The target is a BFN domain-containing protein from a Planctomycetota bacterium.

Target sequence: MSRTLAHVTKLVQVDGHSHQLLHISEVDGERTLEVMIERNALIAIRSALVGEKNTRPITSDLCTSIIHGLNGTVHETEIHHFDNGTYFAELRLSDSSGKAISIDCRPSDAIAVCLQVNAPIYISETVWDKV

Starting nanobody, numbered sequentially along the chain: QVQLVESGGGLVQAGGSLRLACIASGRTSIIYVVAWFRQAPGKEREFVAAIRRISGYPYYGESVKGRFTISRDNAKNTVYLQMNRLKPEDTAVYFCAALDSRVFYWDDPDSMNFWGQGTQVTVSS

In silico complex, binder last:
């Protein structure tokens, strides 16, 4: 399956609403996804982008700490499927022995983790074709 | 628990097609991934294909990529393996397996929680 490298280009906070918008764009192209995300996910992604540390660790900080504590390595995420308004992502990592692991995730969680560890974000062509 | 029953195996000429089905029963709501493995005589089980139950996202072993297609029908708790352009080296017992975890070691049969009994596929030259 073909896929393209992407990056977060915009976070849109919508006051009075529980859902916010995440803009993910191709690095070497002009296509953009808009993903509806929860406010806590927006905070996690924003913190990772600007390098701000929260006073207390948030859920994505715990996730990266658990991975590191178990000697795992985060390799990448890919947004690989879109169905009935829901985007599906996969977090790809390896365990301490180097075995490959795929974990089903929400895009927002996978992106927050990947941003914290400087891992690439991909979007599949099949997702691009549906938006 | 979960029970898996395979069907659709048989004898086919090289270049032909078969469609396998894996029907899940029991606590099917705990299943995150359904996978197919195969075992030829004297060989270890080999990963063939897998599918995530909810999203339908597929995984394929290198030896079958482009020839086999995995799909699911969640209303029937059934996963299908469409096998096209079959070769004699595809001859094996095909086993359905299911995983009750979101963490998928997709090429590791020891990580699977439930197994079917297997169905024989024989491809003659």
């Amino acid at each position: 399956m073909s896929r393209t490298l992407a990056h977060v280009t915009k976070l849109v906070q919508v006051d009075g609403h529980s859902h916010q918008l995440l803009h993910i764009s191709e690095v070497d192209g002009e296509r953009t996804l808009e993903v509806m995300i929860e406010r806590n996910a927006l905070i996690a992604i924003r913190s990772a982008l600007v390098g701000e540390k929260n006073t207390r660790p948030i859920t994505s900080d715990l996730c990266t700490s658990i991975i590191h504590g178990l000697n795992g390595t985060v390799h990448e995420t890919e947004i690989h499927h879109f169905d009935n308004g829901t985007y599906f992502a996969e977090l790809r990592l390896s365990d301490s022995s180097g075995k490959a692991i795929s974990i089903d995730c929400r895009p927002s969680d996978a992106i927050a983790v990947c941003l914290q560890v400087n891992a690439p974000i991909y979007i599949s062509e099949t997702v691009w074709d549906k938006v | 628990q979960v029970q898996l029953v395979e069907s659709g195996g048989g004898l086919v000429q090289a270049g032909g097609s078969l469609r396998l089905a894996c029907i899940a029963s029991g606590r099917t709501s705990i299943i995150y991934v359904v996978a197919w493995f195969r075992q030829a005589p004297g060989k270890e089980r080999e990963f063939v294909a897998a599918i995530r139950r909810i999203s339908g996202y597929p995984y394929y072993g290198e030896s079958v990529k482009g020839r086999f297609t995995i799909s699911r029908d969640n209303a029937k708790n059934t996963v299908y393996l469409q096998m096209n352009r079959l070769k004699p080296e595809d001859t094996a017992v095909y086993f359905c397996a299911a995983l009750d975890s979101r963490v998928f070691y997709w090429d590791d049969p020891d990580s699977m929680n439930f197994w079917g009994q297997g169905t024989q596929v024989t491809v003659s030259s």

All structures and outcomes here come from computation, so "superior" and "inferior" refer to predicted interface scores and never to measured affinities.

## Mutant 1: Ser55Asp + Tyr105Val

Ser55Asp + Tyr105Val scores far below the starting design, which remains the parent sequence. In the parent's CDR2, Ser55 rests against target His81 and Phe88 and makes a backbone hydrogen bond with His81. In CDR3, Tyr105 hydrogen-bonds to target Asp95 and lies along Lys99 and Ile101. The mutant has no reliably modelled binding mode. A new charge beside an aromatic ring and the loss of tyrosine's reach are both plausible causes.

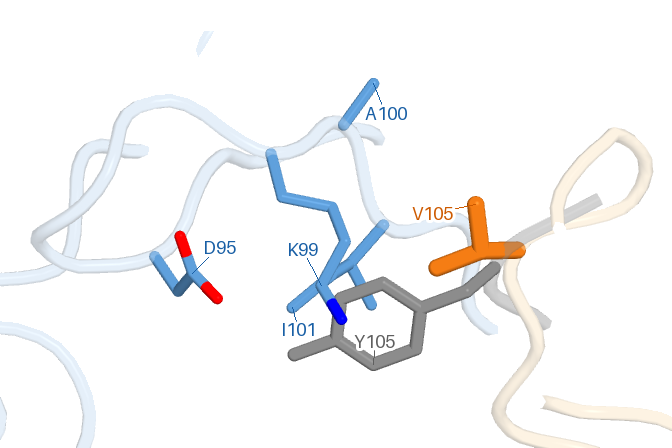
Tyr105Val with target Asp95, Lys99, Ala100 and Ile101, showing the old side chain in gray, the new one in orange and the target's residues in blue. Throughout, dashed lines are the polar contacts of just the one model drawn; the text goes by what most predictions agree on, which may be fewer bonds.

## Mutant 2: Trp106Ile

Trp106Ile, in CDR3, is predicted to strengthen binding and enters the parent sequence. The tryptophan only grazes target Ser102, whereas isoleucine packs against it and forms a main-chain hydrogen bond with the backbone of target Ala100. Binder Arg52 and Tyr59 also gain hydrogen bonds to Ser102. Isoleucine favors an extended backbone, which may help the loop pair with this target strand.

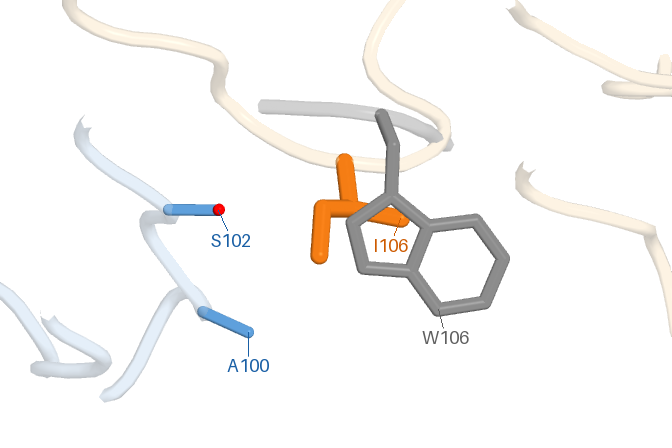
Trp106Ile with target Ala100 and Ser102.

## Mutant 3: Ser55Thr

Predicted affinity increases with Ser55Thr, and the substitution is carried forward. Threonine preserves serine's packing against target His81 and Phe88 and extends it to His80. The added methyl group probably fills a little more space among these rings while the side chain stays neutral.

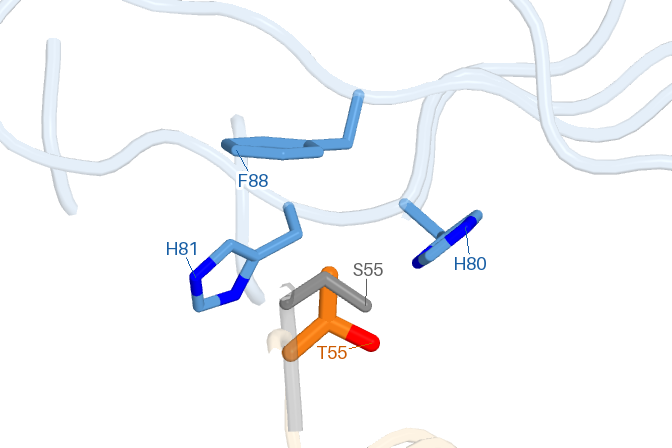
Ser55Thr with target His80, His81 and Phe88.

## Mutant 4: Tyr57Leu

Tyr57Leu, in CDR2, scores level with the parent sequence and is not adopted. Leucine maintains the packing against target His80 but cannot reproduce tyrosine's hydrogen bond to Arg92. Meanwhile, binder Tyr59 gains packing with target Glu90, and Ile106 with Ser102. Either the hydrogen bond contributes little or these gains offset its loss.

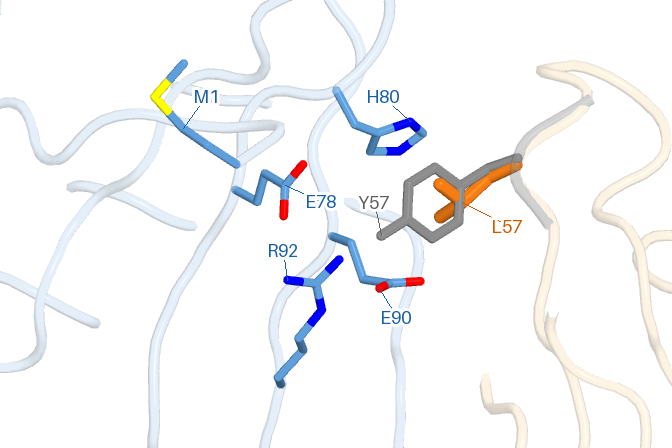
Tyr57Leu with target His80, Glu90, Arg92 and their neighbors.

## Mutant 5: Tyr57Ser + Tyr59His

The CDR2 pair Tyr57Ser + Tyr59His is greatly inferior by the score and is discarded. Ser57 hydrogen-bonds to target Glu90 but gives up the contacts with His80 and Arg92. His59 only brushes Glu90 and Ser102, where tyrosine makes hydrogen bonds. Binder Ile106 gains packing with Ser102, but Ile54 loses target Phe88, and Arg102 loses its backbone bond to target Asp104. Shrinking both side chains seems to loosen the wider interface, though the share of each is unknown.

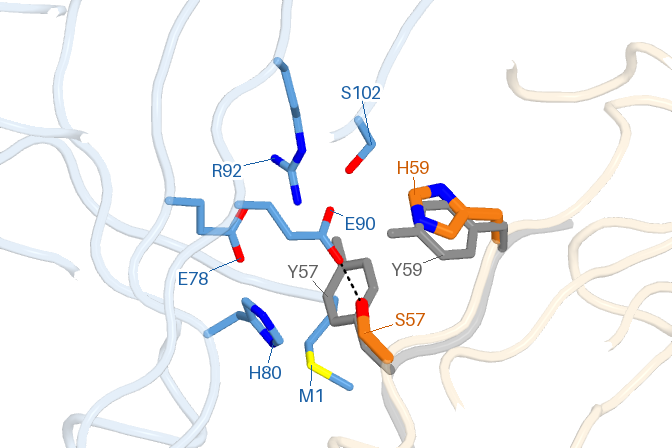
Tyr57Ser + Tyr59His with target His80, Glu90, Arg92, Ser102 and their neighbors.

## Mutant 6: Arg52Val

Arg52Val is predicted to weaken binding severely, so the parent sequence stands. From CDR2, the arginine hydrogen-bonds to both the backbone and the side chain of target Ser102, close to the acidic Glu90 and Asp104. With valine, no dependable complex emerges. This spot appears to need a long, positively charged hydrogen-bond donor, and valine has none of those properties.

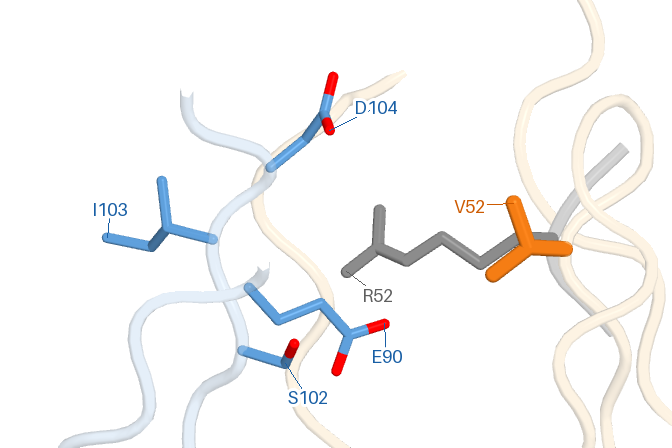
Arg52Val with target Glu90, Ser102, Ile103 and Asp104.

## Mutant 7: Ile54Glu + Val103Ala

Ile54Glu + Val103Ala scores above the parent sequence, and both substitutions are kept. In CDR2, Glu54 packs against target Phe88 as isoleucine does, although it brings a negative charge near target Asp104. In CDR3, Ala103 retains valine's contact with target Ile103.

Elsewhere, binder Arg52 trades its bond to the side chain of target Ser102 for packing with Asp104, Tyr59 packs against Glu90, and Tyr105 recovers its hydrogen bond to Asp95. The benefit may lie in this resettling, but neither substitution can be credited alone.

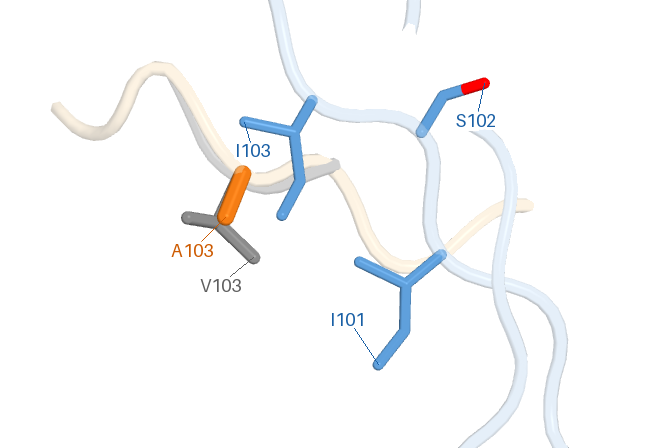
Val103Ala with target Ile101, Ser102 and Ile103.

## Mutant 8: Ala103Ile

With Ala103Ile, predicted affinity decreases, and the parent sequence keeps alanine. Both side chains touch target Ile103, so the extra bulk finds no new partner. Binder Arg52 regains a hydrogen bond to target Ser102, but Tyr105 loses its bond to Asp95. The larger residue may nudge CDR3 out of its preferred position.

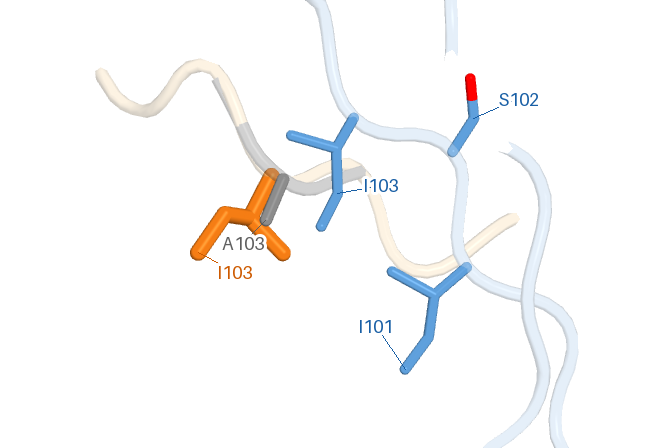
Binder Ala103Ile with target Ile101, Ser102 and Ile103.

## Mutant 9: Thr55Asp

Thr55Asp scores far below the parent sequence and is dropped. Threonine sits against target His81 and Phe88, while the aspartate mutant cannot be placed on the target with confidence. A carboxylate here would probably shed water against the rings and lie near both binder Glu54 and target Asp104. Aspartate at this position could therefore be enough to explain mutant 1, leaving the effect of Tyr105Val unresolved.

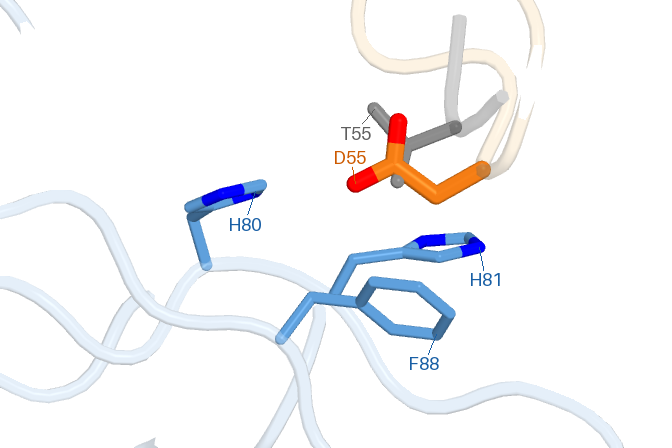
Thr55Asp with target His80, His81 and Phe88.

## Mutant 10: Thr55Gln

Thr55Gln leaves predicted affinity essentially unchanged, and threonine stays. Glutamine keeps the packing against target His81 and Phe88, touches His80 and reaches Asp104 with a hydrogen bond. The cost of ordering a flexible side chain may cancel these gains. Since a longer neutral residue fits, the trouble with aspartate is more likely its charge than its size.

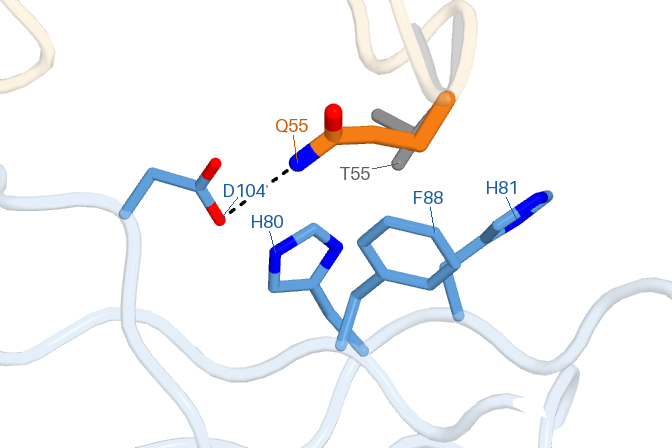
Thr55Gln with target His80, His81, Phe88 and Asp104.

## Mutant 11: Ala103Leu + Phe104Ala

Ala103Leu + Phe104Ala, in CDR3, is predicted to weaken binding sharply and is not retained. Leucine adds target Ile101 to the existing contact with Ile103, and Ala104 preserves phenylalanine's backbone bond to target Ser102. However, the backbone bond between binder Ile106 and target Ala100 disappears. Crowding at position 103 or the loss of a ring that supports the loop could each disturb the strand pairing.

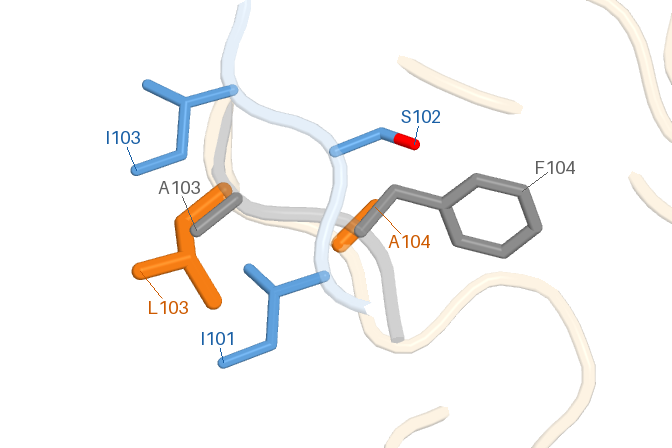
Ala103Leu + Phe104Ala with target Ile101, Ser102 and Ile103.

## Mutant 12: Glu54Asp

Glu54Asp is inferior by the score, so glutamate remains in the parent sequence. Aspartate, shorter by a methylene group, loses the packing against target Phe88 while its charge stays close to Asp104. Isoleucine and glutamate both reach the ring, which suggests that this position contributes through nonpolar contact.

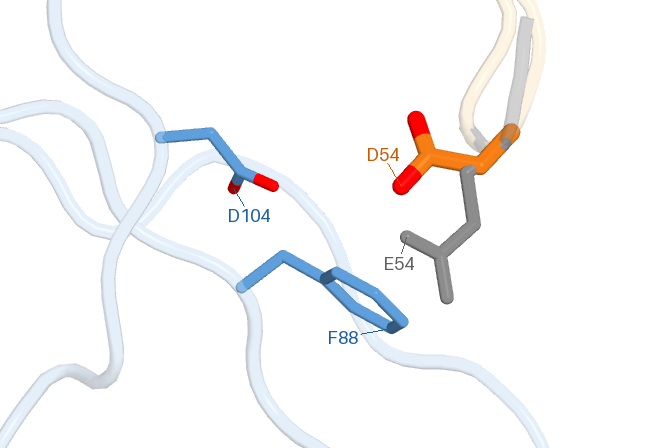
Glu54Asp with target Phe88 and Asp104.

## Mutant 13: Arg52Tyr + Ala103Thr

Predicted affinity decreases steeply with Arg52Tyr + Ala103Thr, and neither substitution is kept. In the parent sequence, Arg52 bonds to the backbone of target Ser102 and leans on Asp104, while Ala103 touches target Ile103. The mutant yields no trustworthy arrangement of the two proteins. Losing arginine is the likelier cause, given mutant 6, but the pair alone cannot establish that.

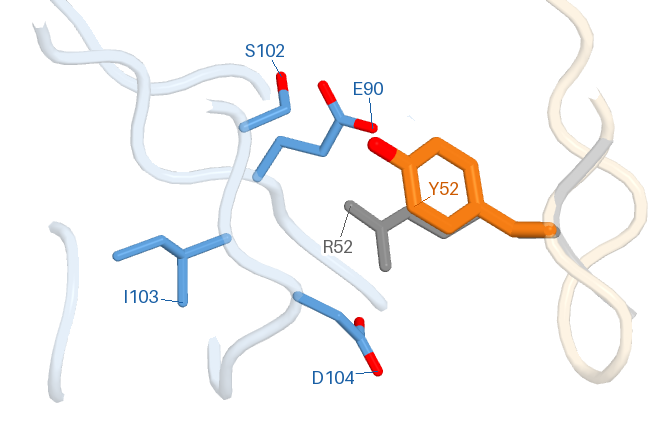
Arg52Tyr, laid onto the earlier design's pose, with target Glu90, Ser102, Ile103 and Asp104.

## Mutant 14: Arg52Tyr

Arg52Tyr alone also scores far below the parent sequence and is set aside. Again no reliable complex is modelled to replace arginine's contacts with target Ser102 and Asp104. This substitution suffices to account for mutant 13, so the effect of Ala103Thr remains open. Tyrosine offers bulk and a hydroxyl, yet apparently neither stands in for a flexible, charged side chain between acidic residues.

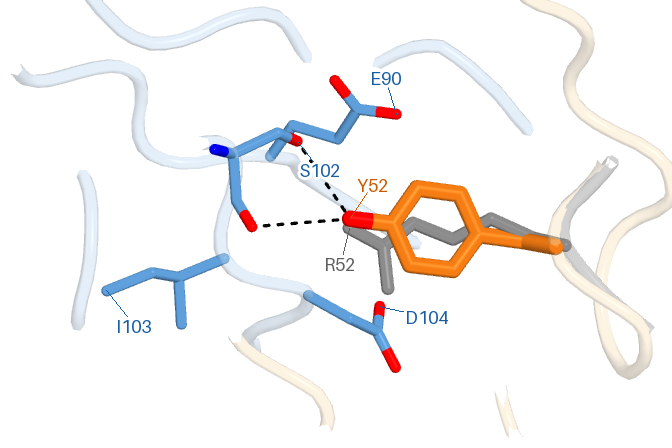
Arg52Tyr with target Glu90, Ser102, Ile103 and Asp104.

## Mutant 15: Arg102Tyr

Arg102Tyr, in CDR3, is predicted to weaken binding, and the parent sequence is unchanged. Tyrosine preserves the backbone hydrogen bond and the packing with target Asp104, but the salt bridge to that residue is gone. With the other contacts intact, the lost charge pairing is the most likely explanation.

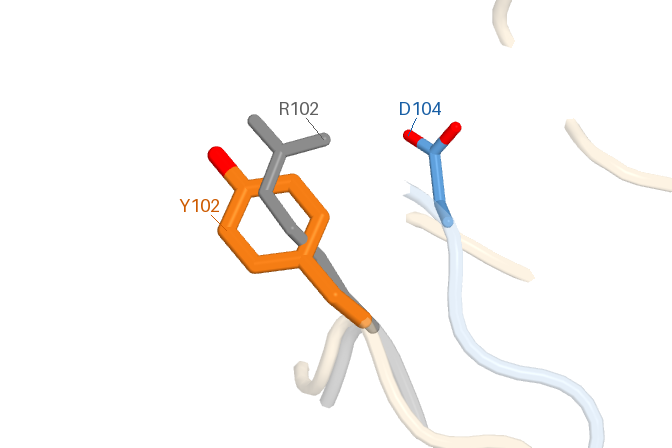
Binder Arg102Tyr with target Asp104.

## Mutant 16: Tyr59Trp + Asp107Glu

Tyr59Trp + Asp107Glu is superior by the score and becomes the parent sequence. Tryptophan gives up tyrosine's hydrogen bond to target Glu90 but packs against both Glu90 and Ser102. Position 107, in CDR3, makes no lasting contact with the target as either aspartate or glutamate. The broader ring is the more obvious source of the gain, although an indirect effect of Glu107 cannot be excluded.

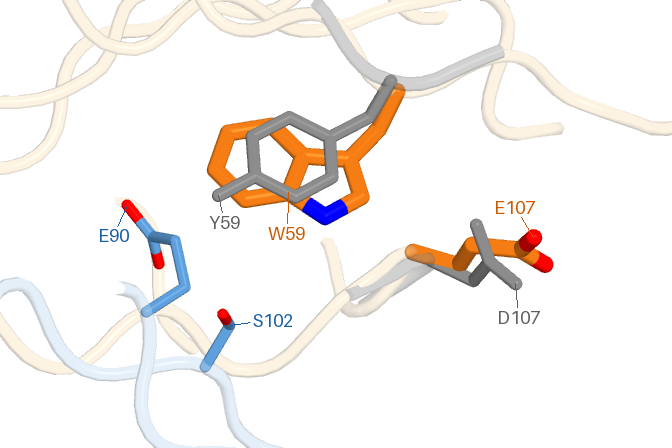
Tyr59Trp + Asp107Glu with target Glu90 and Ser102.

## Mutant 17: Trp59His

Trp59His scores below the parent sequence, which keeps tryptophan. Histidine hydrogen-bonds to target Glu90 but loses the packing against Glu90 and Ser102. Binder Arg52 and Tyr57 gain packing with Glu90, and Arg52 adds a hydrogen bond to Ser102, without making up the difference. Consistent with mutants 5 and 16, coverage by a large ring seems to matter more here than a hydrogen bond.

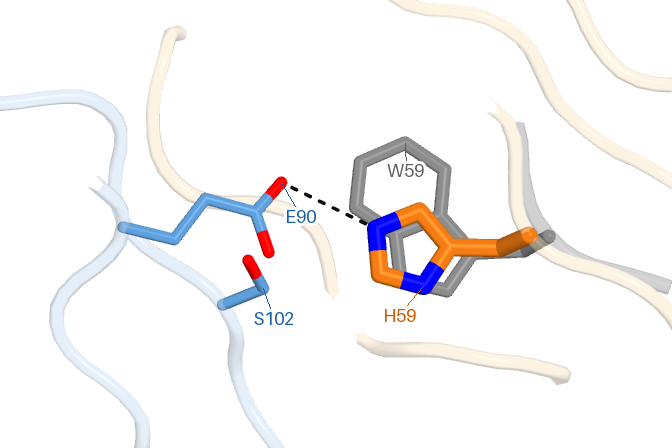
Trp59His with target Glu90 and Ser102.

## The resulting design

The best design overall is mutant 16, which carries Ile54Glu + Ser55Thr + Tyr59Trp + Val103Ala + Trp106Ile + Asp107Glu. It scores far above the starting nanobody, and its interface is predicted with confidence.

Final sequence: QVQLVESGGGLVQAGGSLRLACIASGRTSIIYVVAWFRQAPGKEREFVAAIRRETGYPWYGESVKGRFTISRDNAKNTVYLQMNRLKPEDTAVYFCAALDSRAFYIEDPDSMNFWGQGTQVTVSS

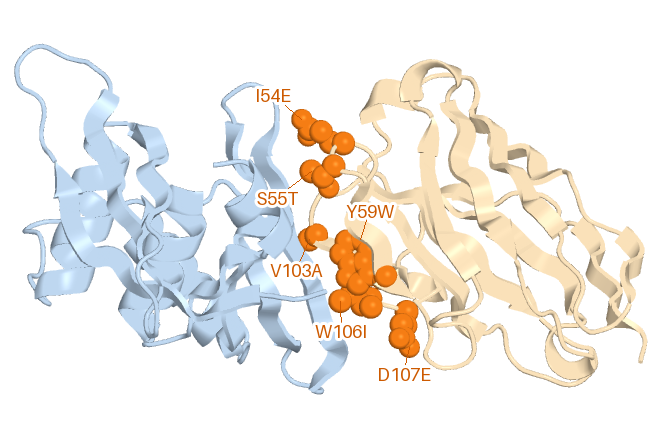
The whole final complex, with the target in pale blue, the binder in pale orange and the side chains that differ from the start as orange spheres.

## What the target wants from a binder

The predictions favor a CDR3 that runs along the target strand from Ala100 to Asp104, held by the backbones of binder Arg102, Phe104 and Ile106. Isoleucine suits position 106 better than tryptophan, and alanine suits position 103 better than isoleucine. Binder Tyr105 bonds to target Asp95 and covers Lys99 and Ile101, while Asp108 forms a salt bridge with Lys99, although neither is tested alone.

The target's acidic residues favor arginine. Binder Arg52 pairs with Glu90, bonds to the Ser102 backbone and packs against Asp104, and it tolerates neither replacement tried. Binder Arg102 supplies the salt bridge to Asp104.

The rest of CDR2 mainly provides packing. The models prefer a side chain at 54 long enough to reach target Phe88, and a neutral one such as threonine or glutamine at 55, against His80, His81 and Phe88. Tyrosine or leucine serves at 57 against His80, and a large aromatic ring serves at 59 over Glu90 and Ser102.

The substitutions to avoid, on these predictions, are loss of either arginine, aspartate at 54 or 55, histidine at 59 and added bulk at 103, especially together with removal of the Phe104 ring.